The target was a DUF3343 domain-containing protein from Eubacteriales.

Target sequence: MKKEYLLTFSSFYKAKYAQEKITELGVRCTVKRAPSEIVTSCGYAIYLKTEDINRVLSIFDGEILTVKGVFMIDSSSGSTQYRKISF

Starting minibinder sequence: NVIYTKAQVREFKRDLREIERDAGRIAEYKLRQGDYRRLALFRRLAAADLRARRELIREAEAQQ

A model of the two together, with the target as the first chain:
Amino acid sequence: MKKEYLLTFSSFYKAKYAQEKITELGVRCTVKRAPSEIVTSCGYAIYLKTEDINRVLSIFDGEILTVKGVFMIDSSSGSTQYRKISF
Amino acid sequence: NVIYTKAQVREFKRDLREIERDAGRIAEYKLRQGDYRRLALFRRLAAADLRARRELIREAEAQQ
């Protein structure tokens, strides 16, 4: 079952580069400003759905690109909730 | 009208160092691939992000 995730970045160019790499894996994703609940300023996020978040996160091993945070999105309660994931 | 804490200013400065490091790594990777069009694009985007983050830090420090 696919779950929805949000990856945060400190800059737009990092989000765009990450989008390029995630798309190369065959995972659709969208870059938007990060939700205000998560960042106070200058934040960007990638929204994606996947069955295997660890496969996606493996792109960032070896420190080529720093991901600021990873969240699982939960909309089951009628409002959107963000649950931070250790990675 | 936004007021930043000292902790937030420290985070912005960490972000700046991270942005500079990652930009260099991405540029090196694109150069080795021979992907000069994407290299030029990412250099322009990184420069804009660096300018914006430096301005944010300047503004936030002036509040301290």

Nothing was measured at the bench, and all structures and effects on binding are a model's predictions.

## Design 1: Asp15Glu

Asp15Glu, in the binder's first helix, decreased predicted affinity. Asp15 had rested against target Ser10 and formed a salt bridge with target Lys68, but the glutamate variant could not be placed reliably. Since the charge was unchanged, the extra methylene was the likely problem. The starting design remained the parent.

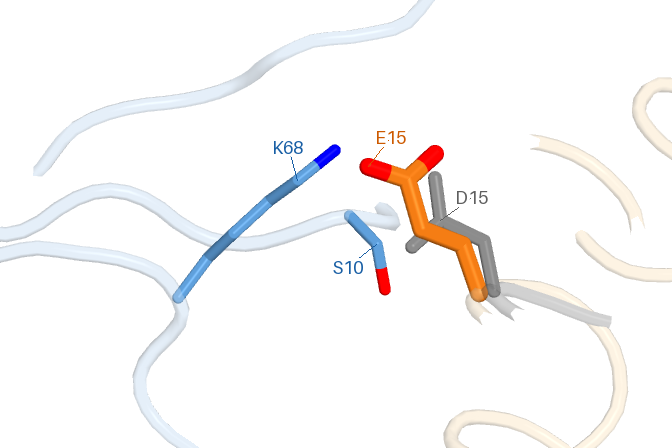
Asp15Glu overlaid on the parent's pose, with the old side chain in gray, the new one in orange, and target Ser10 and Lys68 in blue. Throughout, dashed lines are the polar contacts of just the one model drawn; some don't hold up in repeat predictions, and the text doesn't count them.

## Design 2: Lys30Tyr

Lys30Tyr, late in the first helix, was predicted to be beneficial. Lys30 had touched target Tyr17 and paired with Glu20, but sat near the like charge of target Lys21. Tyrosine kept the Tyr17 contact and hydrogen-bonded to Glu20, while binder Tyr29 gained packing against Tyr17 and Lys21 and a hydrogen bond to the latter. Relief of repulsion and added packing may have outweighed the lost salt bridge. This design became the parent.

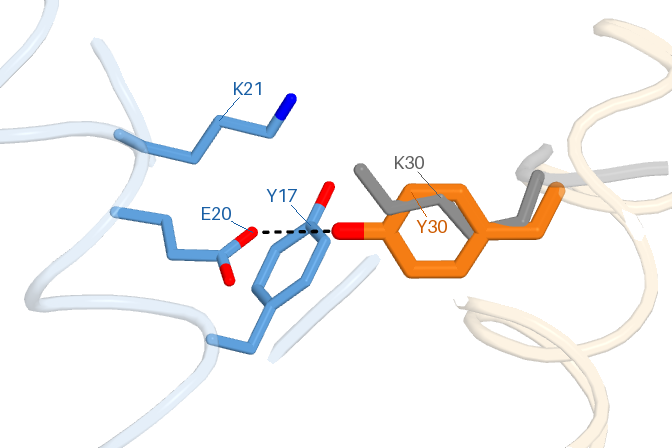
Lys30Tyr with target Tyr17, Glu20 and Lys21.

## Design 3: Arg53Tyr

Predicted affinity fell with Arg53Tyr, in the second helix. Arginine had hydrogen-bonded to the target backbone at Ser10 and Cys42. Tyrosine lay against both but bonded only to Ser10, and binder Asp49 lost its packing against target Phe12. A hydroxyl probably could not bridge the backbone as the guanidinium group had. Arg53 stayed.

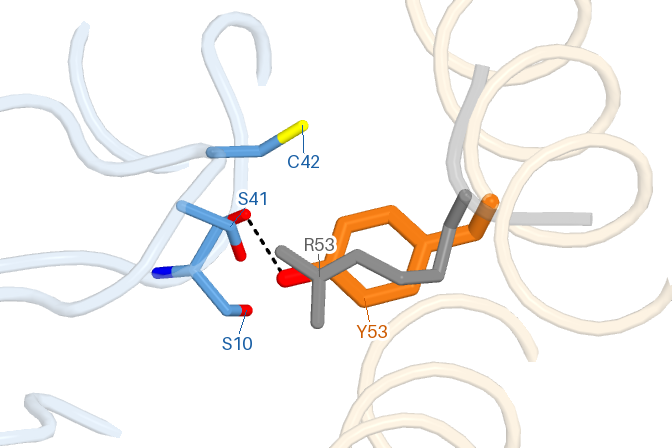
Arg53Tyr with target Ser10, Ser41 and Cys42.

## Design 4: Asp15Arg

Asp15Arg was predicted to be strongly deleterious and was dropped. No dependable binding geometry emerged. The replacement put a positive charge where aspartate had paired with target Lys68, plausibly turning attraction into repulsion.

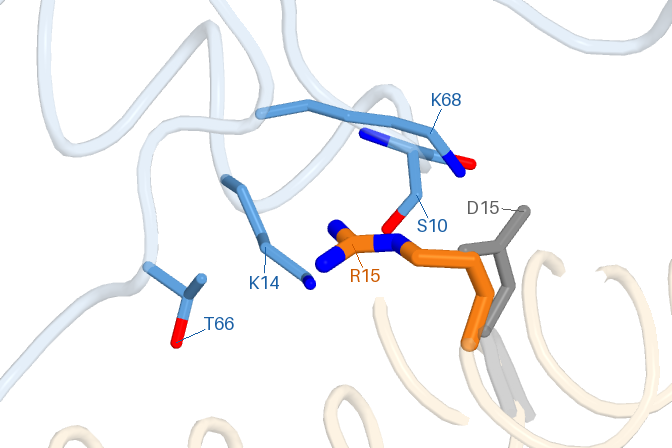
Asp15Arg overlaid on the parent's pose, with target Ser10, Lys14, Thr66 and Lys68.

## Design 5: Asp15His and Ala46Tyr

Together, Asp15His and Ala46Tyr sharply decreased predicted affinity, and neither was kept. The modelled complex was too uncertain to show new contacts. Histidine lacked the negative charge that had suited target Lys68, and tyrosine may have crowded target Tyr13, which the small Ala46 had met from the second helix. Their separate effects were unresolved.

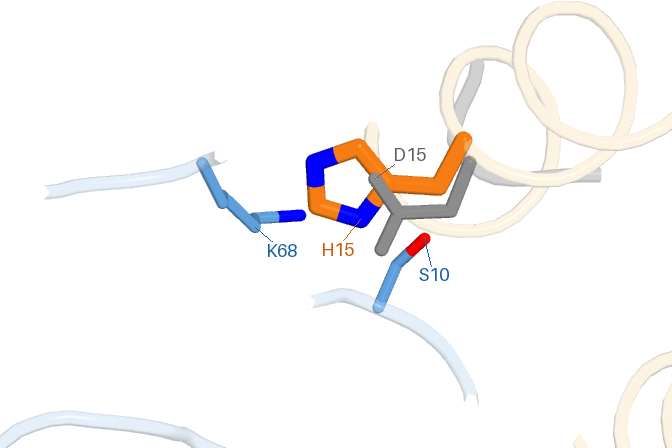
Asp15His overlaid on the parent's pose, with target Ser10 and Lys68.

## Design 6: Asp15Ser

Asp15Ser was predicted to be very harmful, so the parent stood. The binder's placement was again uncertain. Serine is polar but short and uncharged, and presumably could not replace the salt bridge to target Lys68.

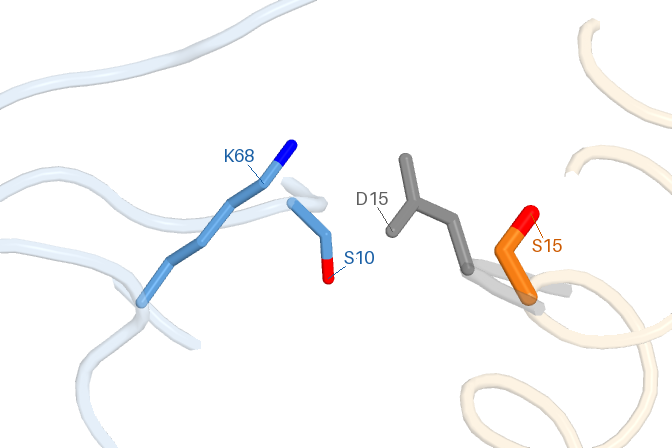
Asp15Ser with target Ser10 and Lys68.

## Design 7: Arg21Lys

Arg21Lys, in the first helix, lowered predicted affinity and was discarded. Both side chains carried a positive charge and only grazed target Thr66, so the contacts did not explain the decrease.

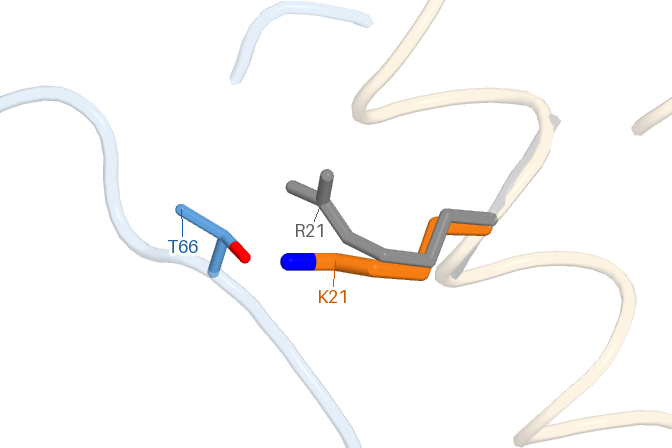
Arg21Lys with target Thr66.

## Design 8: Ile26Leu and Glu28Arg

Predicted affinity increased with Ile26Leu and Glu28Arg, both in the first helix. Leucine kept isoleucine's contacts with target Tyr13 and Tyr17 and exchanged target Leu65 for Ile64. Position 28 had no lasting target contact before or after. Elsewhere, binder Ile19 lost contact with target Lys14, and binder Tyr29 lost its Tyr17 packing and Lys21 hydrogen bond.

Leucine may have fitted this hydrophobic patch better or favored the helix, and arginine may have acted through overall charge, but neither could be credited alone. Both passed into the new parent.

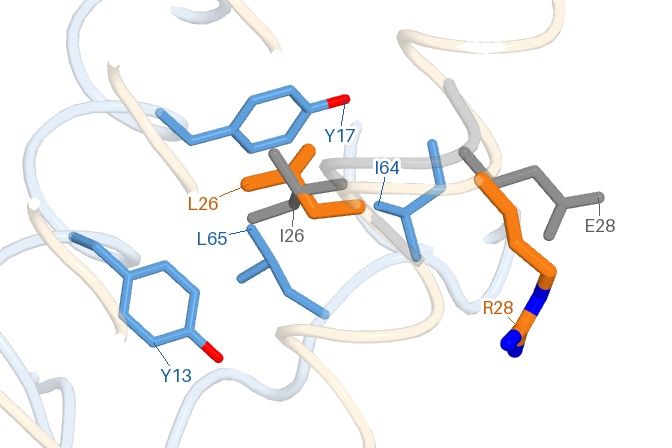
Ile26Leu and Glu28Arg with target Tyr13, Tyr17, Ile64 and Leu65.

## Design 9: Phe42Leu

The second-helix replacement Phe42Leu was predicted to be harmful. Phenylalanine had spanned target Tyr13, Lys16 and Tyr17, whereas leucine reached only Tyr13. Binder Tyr30 and Asp49 also lost packing against target Tyr17 and Tyr13, respectively, and binder Arg25 lost its hydrogen bond to the backbone of target Glu63. The broad ring seemed necessary to cover this surface, and Phe42 was retained.

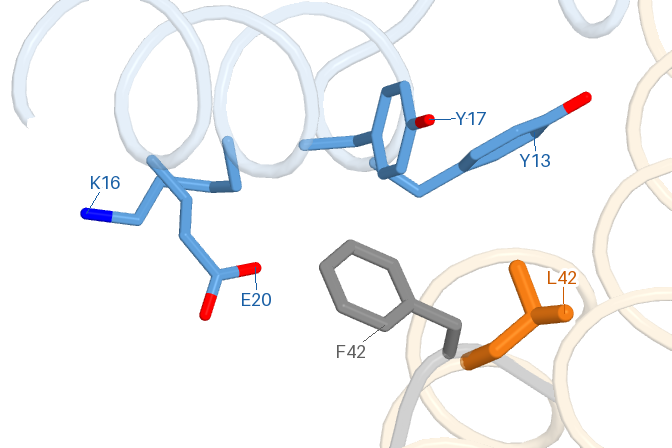
Phe42Leu with target Tyr13, Lys16, Tyr17 and Glu20.

## Design 10: Ile19Met

With Ile19Met, midway along the first helix, predicted affinity decreased. Methionine kept the contacts with target Ser10 and Ser11 and the backbone hydrogen bond to Tyr13, but leaned on target Lys14 instead of Tyr13. Binder Tyr29 regained contacts with target Tyr17 and Lys21, evidently without compensating. The branched, less flexible isoleucine may have fitted better, and it stayed.

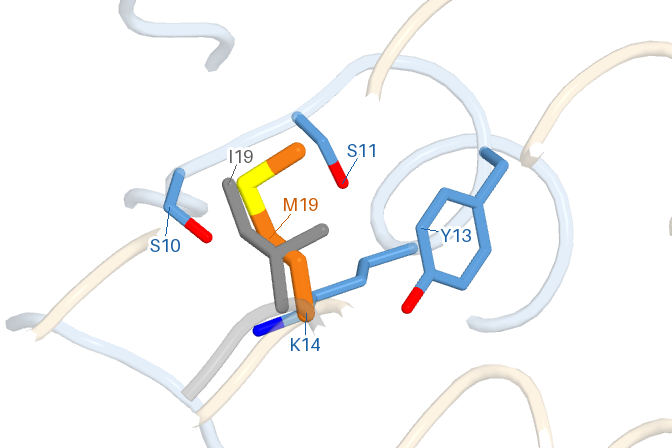
Ile19Met with target Ser10, Ser11, Tyr13 and Lys14.

## Design 11: Asp15Asn

Asp15Asn caused a large drop in predicted affinity and was not carried forward. It gave no trustworthy pose. Because asparagine nearly matches aspartate in shape, this result pointed most directly to the importance of a negative charge facing target Lys68.

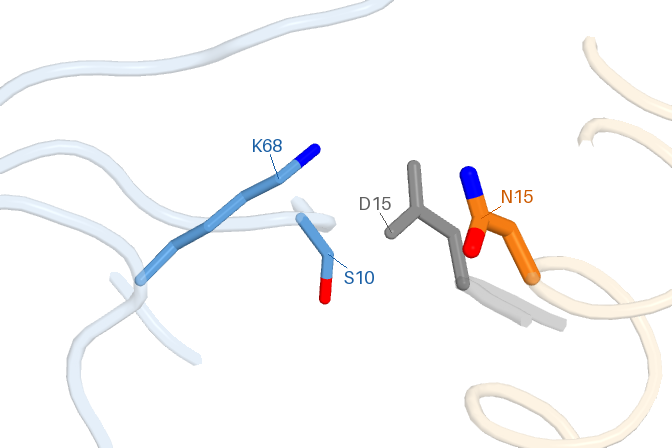
Asp15Asn with target Ser10 and Lys68.

## Design 12: Ile19Met and Arg53Tyr

Combining Ile19Met with Arg53Tyr was predicted to be highly deleterious. Methionine preserved isoleucine's contacts, but Tyr53 only brushed target Ser10 and Cys42, without arginine's hydrogen bonds. Binder Glu18 lost its bond to Ser10 and binder Ala23 its packing against target Tyr13, although binder Tyr29 bonded to target Lys21. Each replacement had been unfavorable alone, and their costs appeared to accumulate. The parent was unchanged.

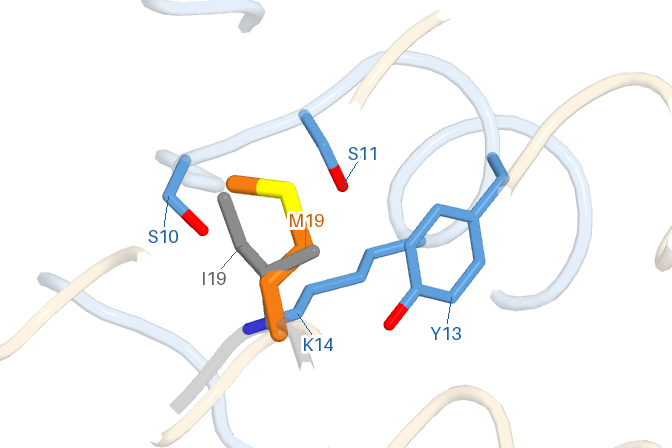
Ile19Met with target Ser10, Ser11, Tyr13 and Lys14.

## Design 13: Leu50Ile

Leu50Ile, in the second helix, was predicted to be helpful and gave the next parent. Neither side chain made sustained contact with the target, though binder Tyr29 recovered its hydrogen bond to target Lys21. A shift in packing between the binder's helices was possible, but the contacts offered no direct explanation.

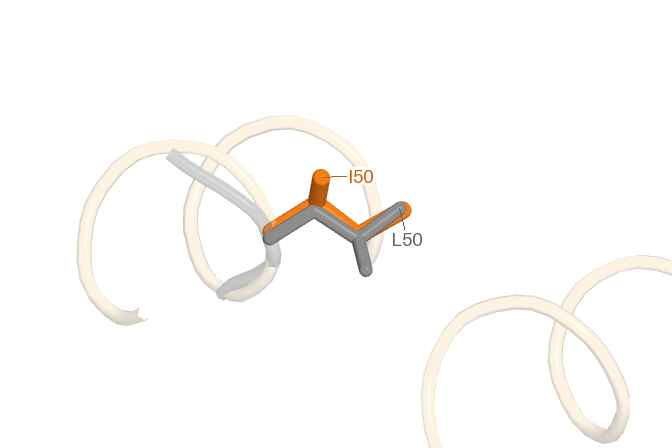
Leu50Ile, with no target residue near enough to be drawn.

## Design 14: Gln33Glu

Gln33Glu was predicted to be neutral. This position, late in the first helix, did not steadily engage the target as either amide or acid, which was consistent with the added charge mattering little. The parent kept Gln33.

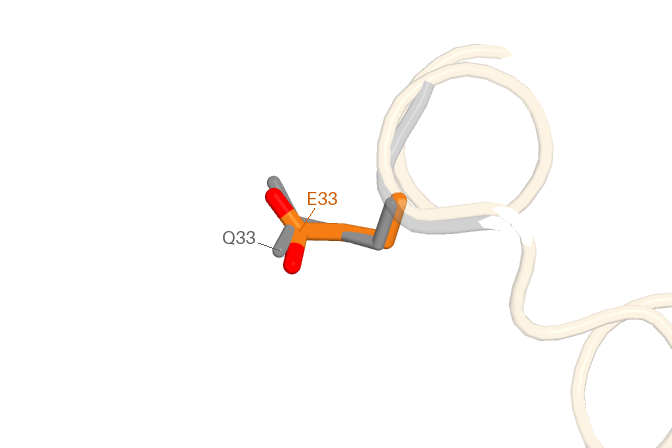
Gln33Glu, with no target residue within drawing distance.

## Design 15: Ile19Met and Phe42Leu

Predicted affinity fell steeply when Ile19Met was paired with Phe42Leu. Met19 no longer packed against target Tyr13, and Leu42 missed target Lys16 and Tyr17. Binder Tyr4, Tyr30 and Asp49 lost packing against target Thr40, Tyr17 and Phe12, respectively, while binder Glu11 gained packing against target Lys68. Thinner coverage of the target's aromatic residues probably contributed. Neither replacement was adopted.

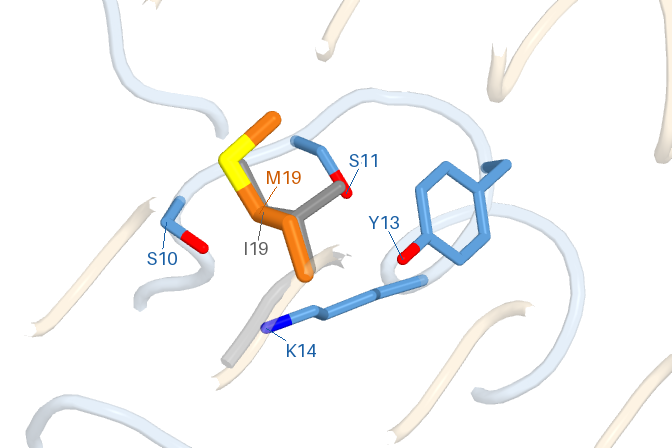
Ile19Met with target Ser10, Ser11, Tyr13 and Lys14.

## Design 16: Ile19Met

Ile19Met alone, now on the parent carrying Ile50, was predicted to be deleterious and was set aside. Methionine held the contact with target Ser11 and the backbone bond to Tyr13, but traded packing against target Ser10 and Tyr13 for Lys14. Binder Ala23 also stopped packing against Tyr13, and binder Tyr4 against target Thr40. The shift toward Lys14 resembled that in design 10.

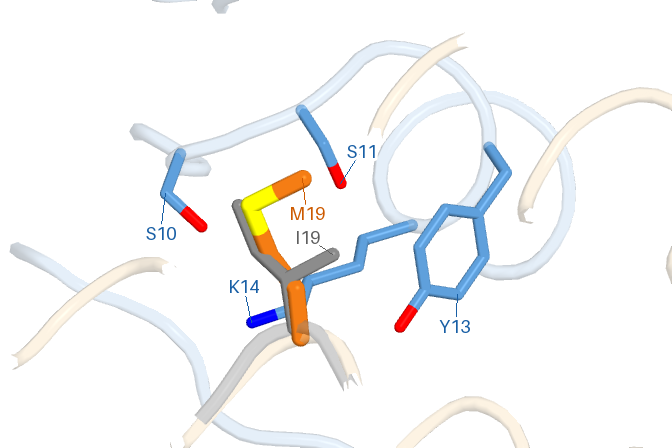
Ile19Met with target Ser10, Ser11, Tyr13 and Lys14.

## Design 17: Ile19Met and Arg25Gln

The first-helix pair Ile19Met and Arg25Gln decreased predicted affinity. Met19 reproduced isoleucine's contacts. Arg25 had lain along target Ile64 and hydrogen-bonded to the backbone of Glu63, whereas the shorter glutamine only bonded to the backbone of Ile64. Methionine was already unfavorable alone, so glutamine's share was unclear. The parent stood.

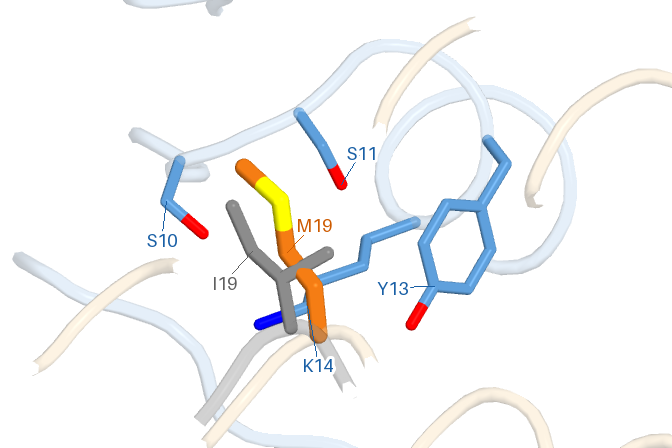
Ile19Met with target Ser10, Ser11, Tyr13 and Lys14.

## Design 18: Asp15Glu and Arg25Gln

Asp15Glu with Arg25Gln was predicted to be harmful. Glu15 kept the contact with target Ser10 and the salt bridge to Lys68, while Gln25 scarcely reached target Ile64. Binder Glu18 lost its packing against target Thr66, binder Asp22 its bond to that residue's backbone, and binder Tyr4 its contact with target Thr40. The longer acid may have preserved its salt bridge by displacing the helix, though Arg25Gln could also have contributed. Neither was kept.

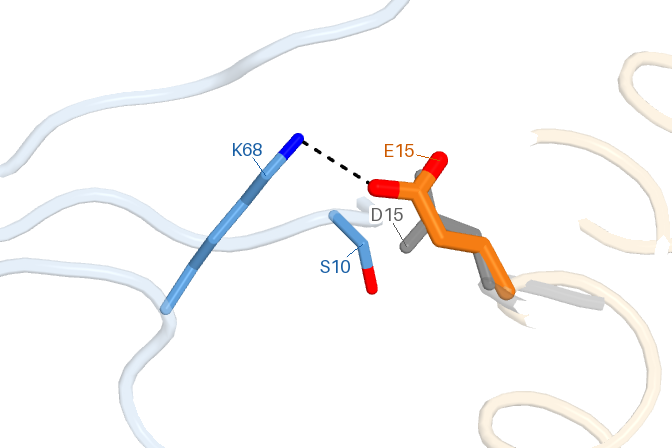
Asp15Glu with target Ser10 and Lys68.

## Final design

Design 13 was the best overall, carrying Ile26Leu, Glu28Arg, Lys30Tyr and Leu50Ile. Its predicted affinity was far above that of the start, and its interface was modelled with confidence.

Final sequence: NVIYTKAQVREFKRDLREIERDAGRLARYYLRQGDYRRLALFRRLAAADIRARRELIREAEAQQ

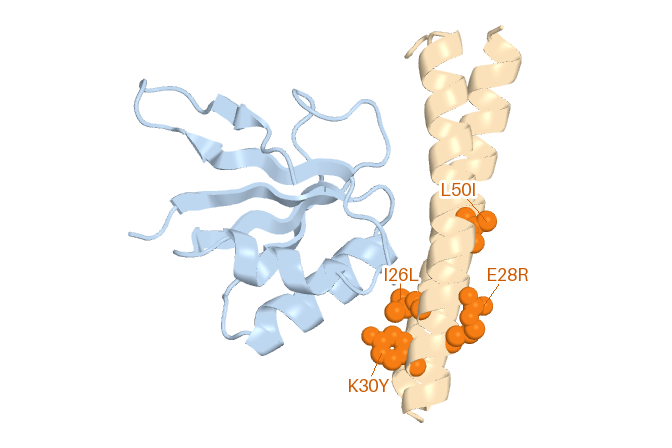
The whole final complex, with the target in pale blue, the binder in pale orange, and side chains that differ from the start as orange spheres.

## What the predictions favored

On the polar side of the site, the predictions favored aspartate at binder position 15, facing target Lys68. Removing or reversing its charge was very costly, and even glutamate fared worse. Arginine was preferred to tyrosine at position 53, where it bridged the target backbone at Ser10 and Cys42. Binder Glu11, Glu18 and Asp22 also paired with target lysines, Arg38 with target Glu20, and Asp49 with the backbone of target Phe12 and Tyr13, although these positions were never varied.

Around target Tyr13 and Tyr17, the predictions favored branched isoleucine at binder position 19, a broad aromatic ring at 42, and tyrosine at 30. Leu26 with Arg28 was favored as a pair, and Ile50 apparently helped indirectly. The choices to avoid were any of the tested substitutes for Asp15, methionine at 19, lysine at 21, leucine at 42, tyrosine at 53, and probably a positive charge beside target Lys21.